# Side-chain swaps in an antibody Fv against a bacterial BON domain

Target, a bacterial BON domain-containing protein: MDQSNDPADVEMTRKIRDAITSSEGLSVNARNVKVITQGGSVVLRGPVESEQEKQTIESIARNAAGGGRVDNQLEVAPGT

Starting Fv, with the heavy and light chains each numbered sequentially: VH: DVQLQESGPSLVKPSQTLSLTCSVTGDSINSDMWSWIRKFPGNRLEYMGYVVPGGVKFYNPSLKSRISITRDTSKNQYYLDLNSVTTEDTATYYCANGSLVYWGQGTLVTVSA VL: DIVLTQSPATLSVTPGNSVSLSCRASQSVYRFLHWYQQKSHESPRLLIKYASKLASGIPSRFRGRGRGTRFRLSINSVETEDFGMYFCQQDDKPELTFGGGTKLEIK

Predicted structure:
């Protein structure tokens, strides 16, 4: 899924990015995850440090997206 | 249906810690973000902060190091601790989910000597 | 913090008439502006999400519009159950903020 150029999707991507980067307690990898939106659908990609961190990012993204569907493709890659 | 209920003391003395519990039924606290909001006399609402699964938190900078929001998954509860209270912390305290769709009924906490 | 300014502070209306409430943001919140109703001794109730989406169970006489920094809530043909406080709220930033409220009261 590629990032949409629709203003509503672009605004949602920015909102989700802001919510992630504003949260305390996330690893550097978690703060740099890729967020992709198209037609209100959200995909998360990139490495995170733990399964708990993977679920945390999903929760933040889902809340920022108003409870919409989030496809969590984050990969746990600890200690690298 | 999701329901939230605040509990805790209605009277707290200045300089003490205000401690409140939000009990959540109808959903797991692992499935959402959970917030505290307060309403002062005169109808001003202030967002206090949230906690998410995994313990990641956001606190309103206006509350700085005075606030702590924690959770207990085994009891399906989350908590507010507000340290060093003054009479200006007198307010009705609400718990709510992250999107502010589901709210508790609110509990009035008075800070008085 | 993003400041939300609501006007007027109080609106007196005869039931059956229509009203419009204003909310202005100190910076763009895009469409991430929501409206709540709070009656005496009740919790806030979500009316409108994302500036214009009617929340579940809310009567169609409520309508929201706006984007960016200027938002309005309209109530067509006000009913006696509509009297109370109305708040706008933004969640564009994690530092969520509320407007100061508009009190809707019977004339």
């Amino acid at each position: 899924m590629d990032q949409s150029n629709d203003p509503a999707d672009v605004e949602m991507t920015r909102k989700i990015r802001d919510a992630i980067t504003s949260s305390e307690g996330l690893s550097v990898n978690a703060r740099n995850v890729k967020v992709i939106t198209q037609g209100g659908s959200v995909v998360l990609r990139g490495p995170v440090e733990s399964e708990q961190e993977k679920q945390t990012i999903e929760s933040i993204a889902r809340n920022a997206a108003g409870g919409g569907r989030v496809d969590n493709q984050l990969e746990v890659a600890p200690g690298t | 249906d999701v329901q939230l209920q605040e509990s805790g003391p209605s009277l707290v003395k200045p300089s003490q810690t205000l401690s409140l519990t939000c009990s959540v039924t109808g959903d797991s606290i692992n499935s959402d973000m959970w917030s505290w909001i307060r309403k002062f006399p005169g109808n001003r609402l202030e967002y206090m902060g949230y906690v998410v699964p995994g313990g990641v938190k956001f606190y309103n900078p206006s509350l700085k190091s005075r606030i702590s929001i924690t959770r207990d998954t085994s009891k399906n509860q989350y908590y507010l601790d507000l340290n060093s209270v003054t009479t200006e912390d007198t307010a009705t305290y609400y718990c709510a989910n992250g999107s502010l769709v589901y709210w508790g009924q609110g509990t009035l906490v008075t800070v008085s000597a | 913090d993003i400041v939300l300014t609501q006007s007027p502070a109080t609106l007196s209306v005869t039931p059956g008439n229509s009203v419009s409430l204003s909310c202005r943001a100190s910076q763009s919140v895009y469409r991430f502006l929501h409206w709540y109703q709070q009656k005496s001794h009740e919790s806030p109730r979500l009316l409108i999400k994302y500036a214009s989406k009617l929340a579940s169970g809310i009567p169609s006489r409520f309508r929201g519009r706006g984007r960016g920094t200027r938002f309005r809530l309209s109530i067509n043909s006000v009913e006696t159950e509509d009297f109370g406080m109305y708040f706008c709220q933004q969640d564009d930033k994690p530092e969520l903020t509320f407007g100061g409220g508009t009190k809707l009261e019977i004339k």

All structures and binding effects here were predicted by computation, and none should be taken as an experimental result.

1. With heavy V52->I, the mutant was predicted to bind about as tightly as the starting Fv, our initial baseline. The valine in CDR-H2 only grazed target T56, whereas isoleucine, one carbon larger, rested against both T56 and I60. The target evidently had room for a bigger aliphatic group, but filling it brought no clear return, and V52 stayed.

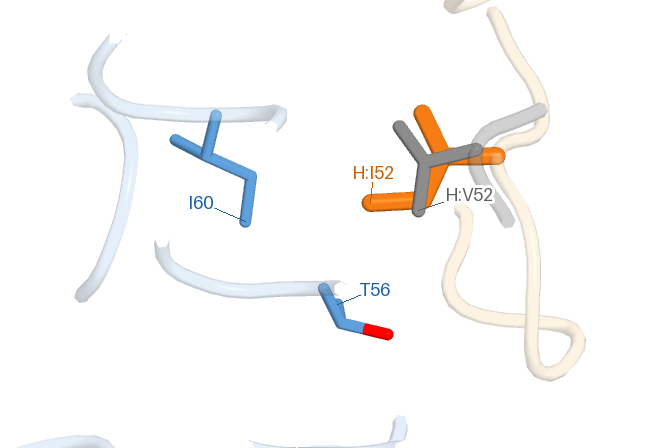
Heavy V52->I beside target T56 and I60, with the old side chain in gray, the new one in orange and target residues in blue. Each close-up shows one of several predicted models, with close polar atoms joined by dashes; the text counts only contacts that most of the models share.

2. Heavy G54->L left the predicted affinity essentially unchanged. Glycine had hardly reached target T56. Leucine lay against Q52, E53 and T56 and hydrogen-bonded to T56 through its backbone, while heavy M33 picked up target I60 and heavy V56 picked up E24 and G25. Covering such largely polar surface with a hydrocarbon may be worth little, and the swap was not kept.

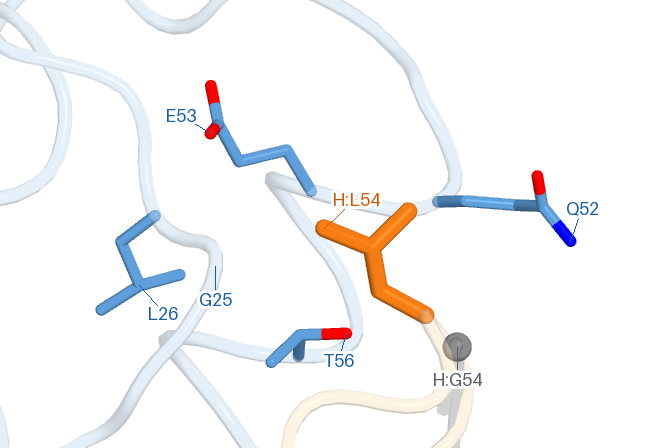
Heavy G54->L with target G25, L26, Q52, E53 and T56.

3. Once heavy S99->H was made in CDR-H3, the modelled interaction remained on a par with the baseline. Histidine kept serine's backbone hydrogen bond to target N63, added bonds to that residue's side chain and backbone, and leaned on N63 and G66. CDR-H2 also gained contacts with target E24, G25 and I60. New hydrogen bonds often just replace bonds to water, which might explain the flat result. Serine remained.

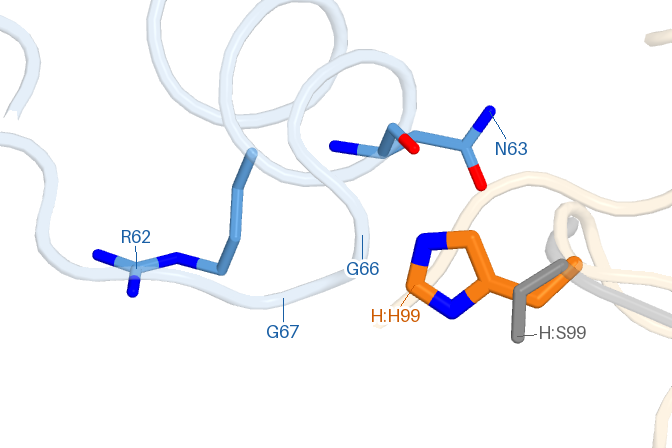
Heavy S99->H with target R62, N63, G66 and G67.

4. The next mutant, light K93->R in CDR-L3, was computed to be about as tight a binder as the baseline. Lysine formed a salt bridge with target D18 while sitting near the like charge of R14. Arginine kept the unfavorable neighbor and lost the bridge, but a new one appeared between heavy K64 and target E24. The two changes may have cancelled, and K93 was retained.

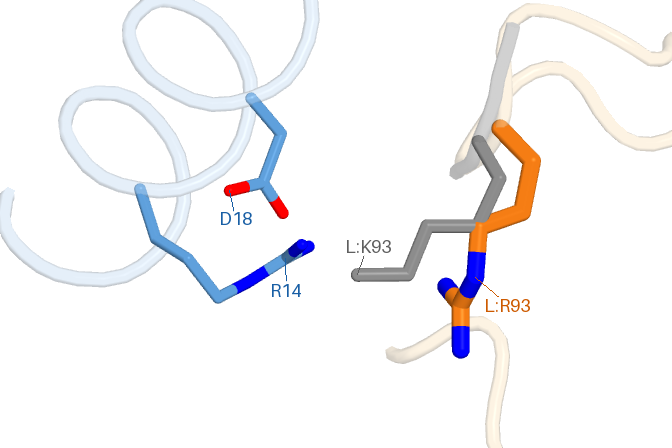
Light K93->R with target R14 and D18.

5. For heavy S31->A, predicted binding was much the same as before. This CDR-H1 serine made only glancing contact with target R62, and alanine offered R62 a backbone hydrogen bond. The serine hydroxyl therefore seemed dispensable, but removing it gave no advantage and the baseline stood.

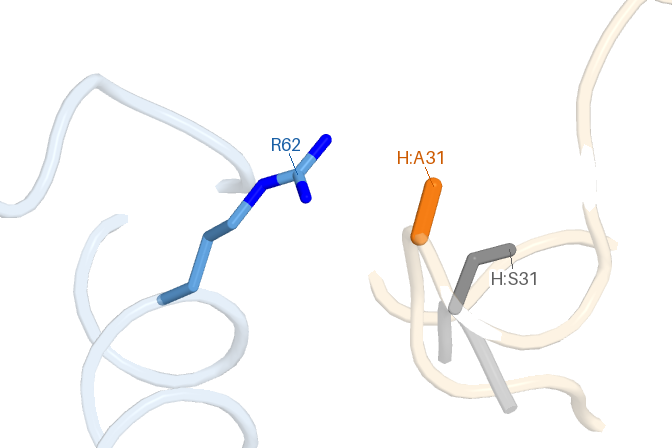
Heavy S31->A next to target R62.

6. Light F32->Y, in CDR-L1, raised the predicted affinity. Phenylalanine had spanned target E11, M12 and K15, whereas tyrosine rested on K15 alone, and light Y30 let go of target R14. In exchange, heavy V52 reached target I60, the backbones of heavy K57 and target E24 hydrogen-bonded, and the backbone of light D92 bonded to R14. A more polar ring may suit this charged helix face, or the Fv may have seated better overall; no hydrogen bond from the new hydroxyl was seen. This mutant became the baseline.

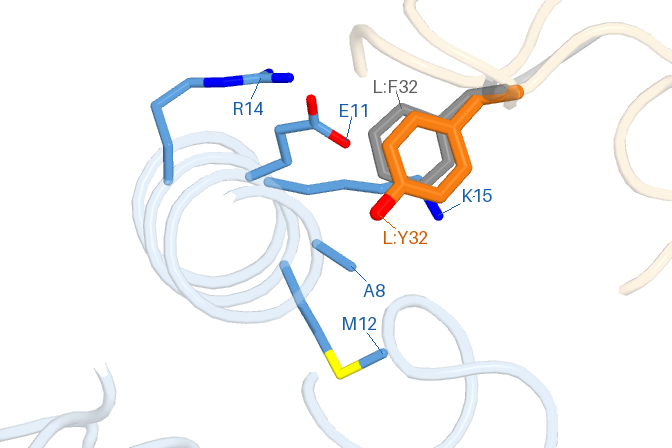
Light F32->Y with target A8, E11, M12, R14 and K15.

7. With heavy G98->I in place, the modelled interaction was weakened. Isoleucine pressed against target N63, which glycine had only brushed, and heavy M33 gained target I60. However, the neighboring heavy S99 lost its backbone hydrogen bond to N63, and heavy V52 lost I60. A β-branched residue probably could not hold the CDR-H3 shape that glycine allowed, so G98 stayed.

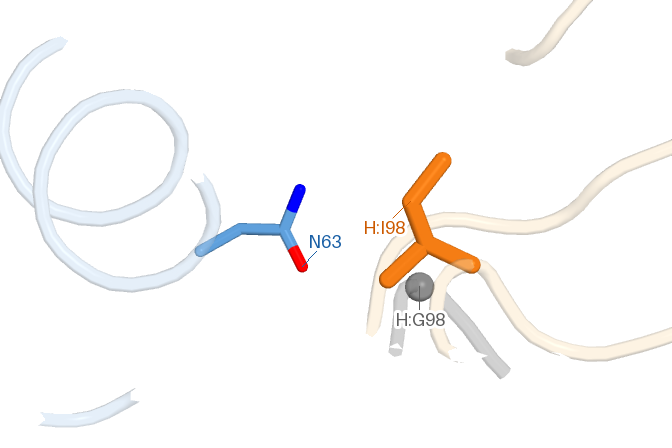
Heavy G98->I beside target N63.

8. Heavy F58->V produced a far looser binder than the baseline in the predictions. The CDR-H2 phenylalanine lay against target S22, at the end of a helix, and valine scarcely reached S22 or S23. Also gone were the hydrogen bond from heavy Y50 to target S23, the contact of heavy V52 with I60, and the backbone bond from light D92 to R14. The large ring seemed to brace contacts on both chains, and it was retained.

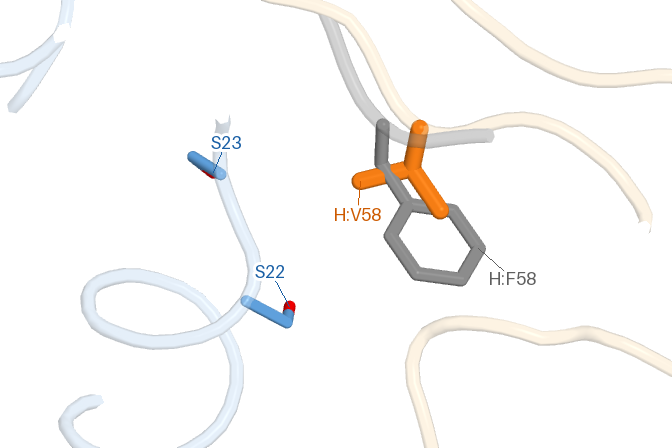
Heavy F58->V with target S22 and S23.

9. As for light Y32->R, the mutant was predicted to bind far more loosely. Tyrosine had rested on target K15, but with arginine the complex could not be modelled reliably, so no new contacts could be read from it. Trading an aromatic ring for a flexible cation beside a lysine was a plausible cause, though only an inference. Y32 remained in the baseline.

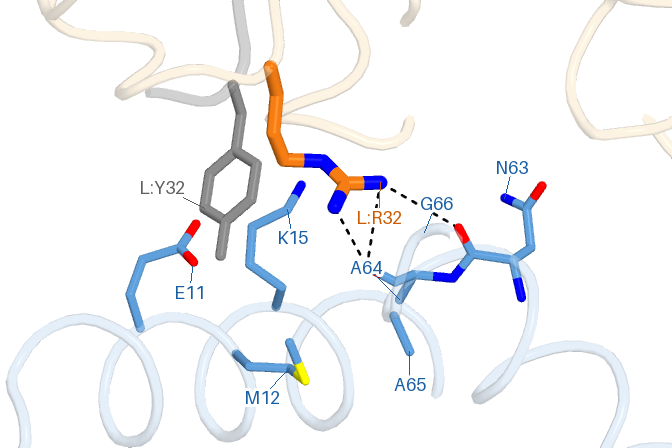
Light Y32->R with nearby target residues, including E11, M12, K15 and N63.

10. Light D92->K increased the computed affinity. The CDR-L3 aspartate had held target R14 by a salt bridge and a backbone hydrogen bond, and lysine gave up both, merely skimming E11 and K15. Around it, light Y30 settled on target A8, light Y32 reached E11, and light K93 no longer sat close to the like charge of R14. The lysine's own contacts did not explain the gain, which may have come from these neighboring adjustments. The swap joined Y32 in the baseline.

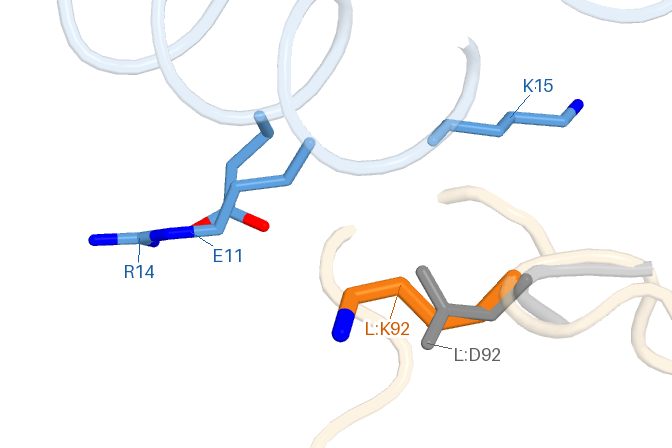
Light D92->K with target E11, R14 and K15.

11. When light D91->W was introduced, the predicted interaction was severely undermined. Aspartate formed a salt bridge with target K15, and tryptophan kept only a backbone hydrogen bond to it. Light Y30 and Y32 came away from target A8 and E11, respectively, and heavy S99 lost its bond to N63. The indole probably both deprived K15 of its counter-charge and crowded the surrounding loops. D91 was kept.

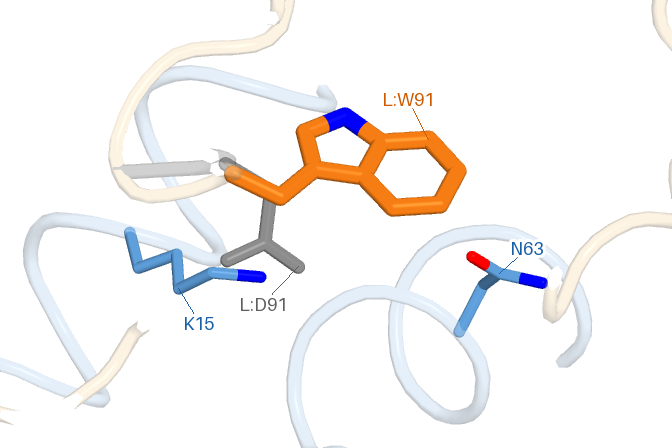
Light D91->W with target K15 and N63.

12. The reversion light Y32->F, now alongside K92, gave a binder predicted to be looser than the baseline. Phenylalanine kept tyrosine's contacts with target E11 and K15 and added M12. Light Y30 left target A8 and hydrogen-bonded to R14, and light Y50 bonded to the backbone of target G66. These additions did not account for the decline, but the preference for tyrosine had now appeared in both backgrounds, and Y32 stayed.

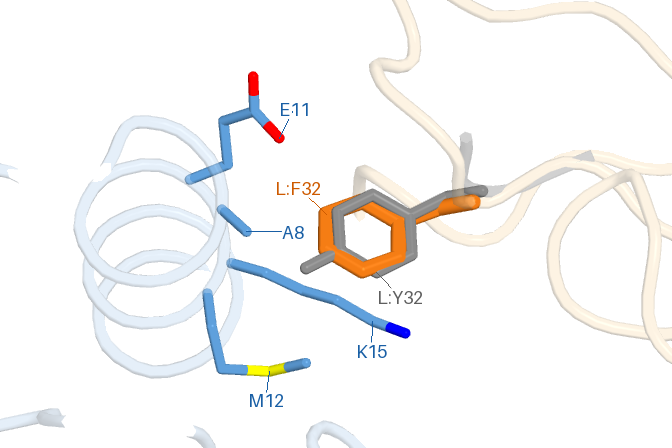
Light Y32->F with target A8, E11, M12 and K15.

13. With light D91->R, modelled binding was looser. Arginine exchanged the salt bridge to target K15 for a backbone hydrogen bond and also bonded to N63. Light Y30 and Y32 again lost target A8 and E11, and light K93 lost its bridge to D18. Taken with the tryptophan mutant, this suggested that the position needed a small acidic partner for K15, although size and charge were not tested separately. The baseline kept its aspartate.

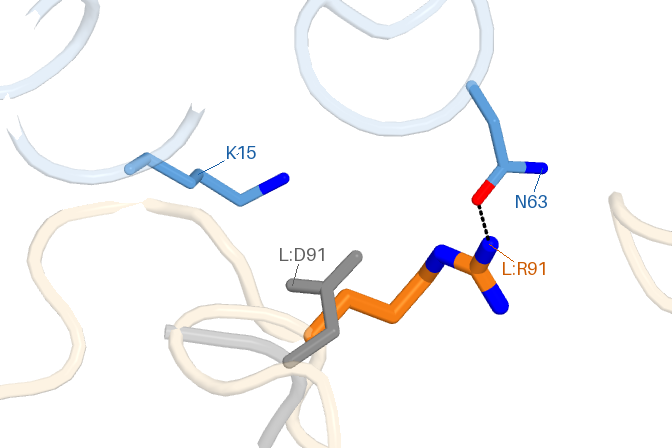
Light D91->R with target K15 and N63.

14. Heavy Y59->F made no appreciable difference to the predicted affinity. The CDR-H2 tyrosine was only marginally in contact with target E24, while phenylalanine lay against it, and heavy G54 gained a backbone hydrogen bond to target Q52. A nonpolar ring probably had little to gain from a loop glutamate, and the swap was not carried forward.

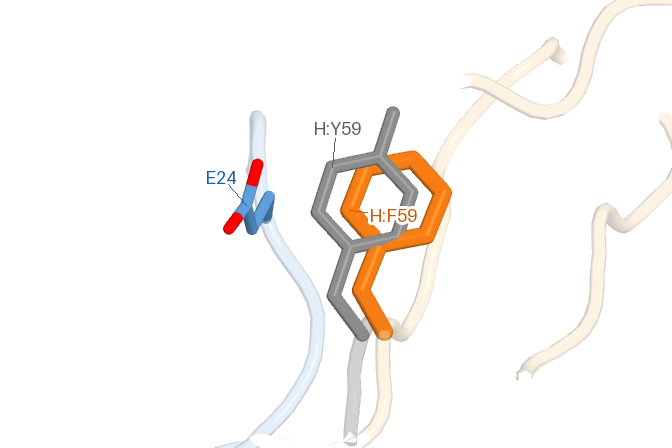
Heavy Y59->F beside target E24.

15. After heavy P53->L, the computed interaction was strengthened. Leucine preserved the backbone hydrogen bond that proline made to target T56 and added side-chain contact with Q52, while light Y32 slipped off target E11. Reaching along the helix to Q52 may have helped, as may freeing CDR-H2 from the proline ring. Leucine at heavy 54 had also touched Q52 without benefit, so that contact alone was an incomplete explanation. L53 joined light Y32 and K92 in the baseline.

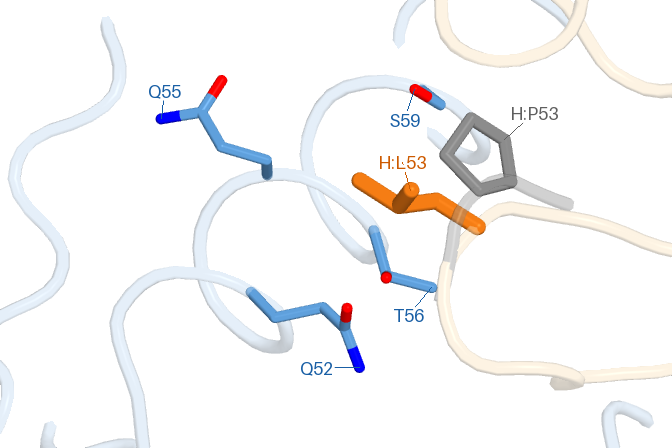
Heavy P53->L with target Q52, Q55, T56 and S59.

16. Light Y32->V yielded a looser predicted binder than the baseline. Valine still touched target K15, and heavy L53 gained Q55, but light Y30 lost target A8, as it had with phenylalanine at position 32. Tyrosine had now outperformed phenylalanine, arginine and valine, suggesting that both ring and hydroxyl mattered, perhaps by positioning CDR-L1. It was retained.

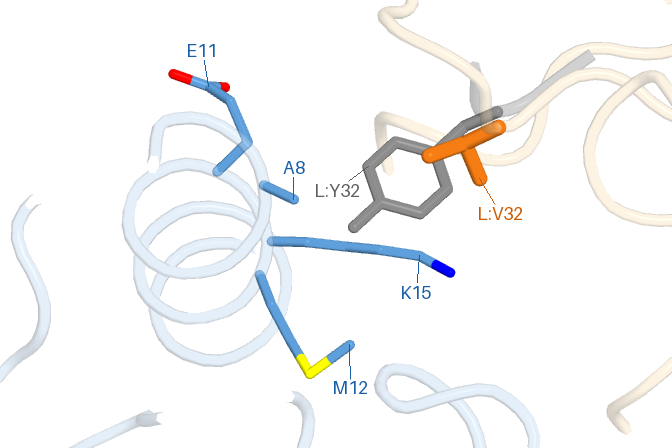
Light Y32->V with target A8, E11, M12 and K15.

17. In the case of heavy K57->H, the mutant was expected to bind about as well as the baseline. Both residues hydrogen-bonded to target E24 backbone to backbone, and histidine also leaned against it. Since that bond needed no particular side chain, tolerance at this CDR-H2 position made sense. K57 stayed.

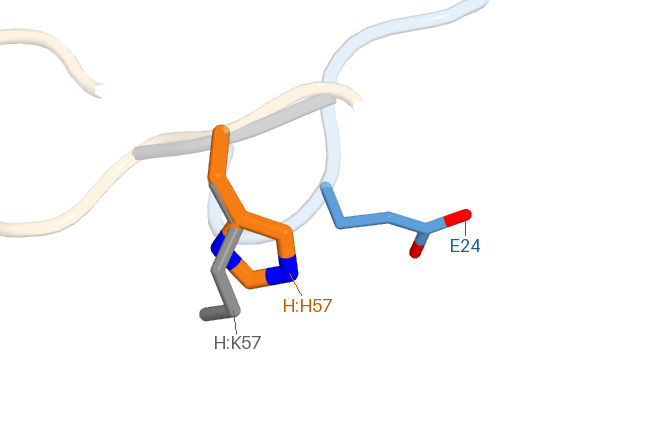
Heavy K57->H beside target E24.

18. Heavy S99->V kept the modelled affinity roughly where it was. Valine preserved the backbone hydrogen bond to target N63 and added side-chain contact with it. Serine, histidine and valine all made that bond and all fared alike against their baselines, pointing to the main chain as the useful part of this position. The swap was not adopted.

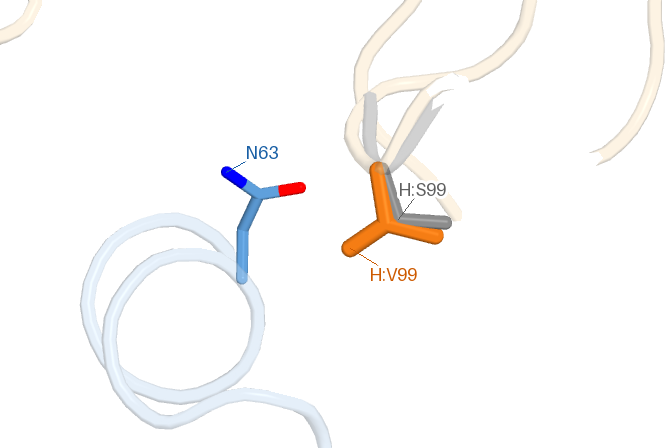
Heavy S99->V next to target N63.

The best design carried light F32->Y, light D92->K and heavy P53->L. Its interface was modelled with confidence, and it was predicted to bind far better than the starting Fv.

Final Fv: VH: DVQLQESGPSLVKPSQTLSLTCSVTGDSINSDMWSWIRKFPGNRLEYMGYVVLGGVKFYNPSLKSRISITRDTSKNQYYLDLNSVTTEDTATYYCANGSLVYWGQGTLVTVSA VL: DIVLTQSPATLSVTPGNSVSLSCRASQSVYRYLHWYQQKSHESPRLLIKYASKLASGIPSRFRGRGRGTRFRLSINSVETEDFGMYFCQQDKKPELTFGGGTKLEIK

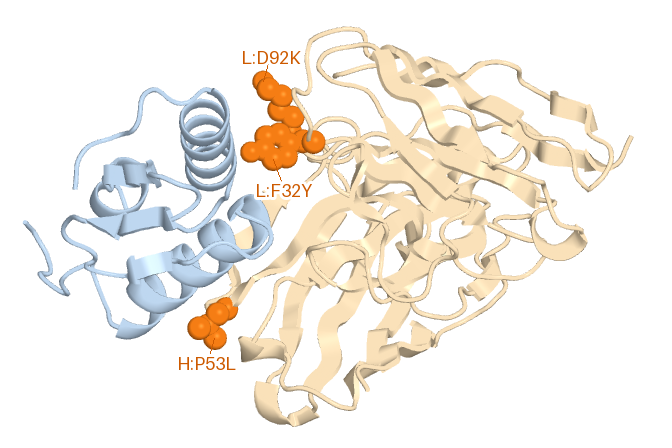
The whole final complex, with the target in pale blue, the Fv in pale orange and the side chains that differ from the start as orange spheres.

On the target's charged helix, the predictions favored a light chain built around target K15, with aspartate at light 91 as its counter-charge and tyrosine at light 32 lying against it. Light Y30 covered target A8 and E11, light K93 paired with D18, and light P94 rested on D18 and S22. At light 92, lysine was preferred to aspartate even at the cost of a salt bridge to target R14.

For the heavy chain, the predictions favored a large ring at position 58 against target S22, with heavy Y50 hydrogen-bonded to S23. Leucine was preferred to proline at heavy 53, beside target Q52 and T56. Nonpolar side chains covered the neighboring surface: heavy V52 on target T56, heavy V56 on G25, L26 and T56, and heavy M33 on I60 and N63. Heavy 57 and 99 held target E24 and N63 through the backbone and tolerated the side chains tried, while glycine was favored over isoleucine at heavy 98.

The predictions argued against shrinking heavy F58, adding bulk at heavy G98, putting a large or basic residue at light 91, or replacing light Y32. Extra contact at heavy 52, 54, 57, 59 and 99 brought no clear predicted gain, so preserving the K15 pairing and the key aromatic rings appeared to matter more than simply touching more of the target.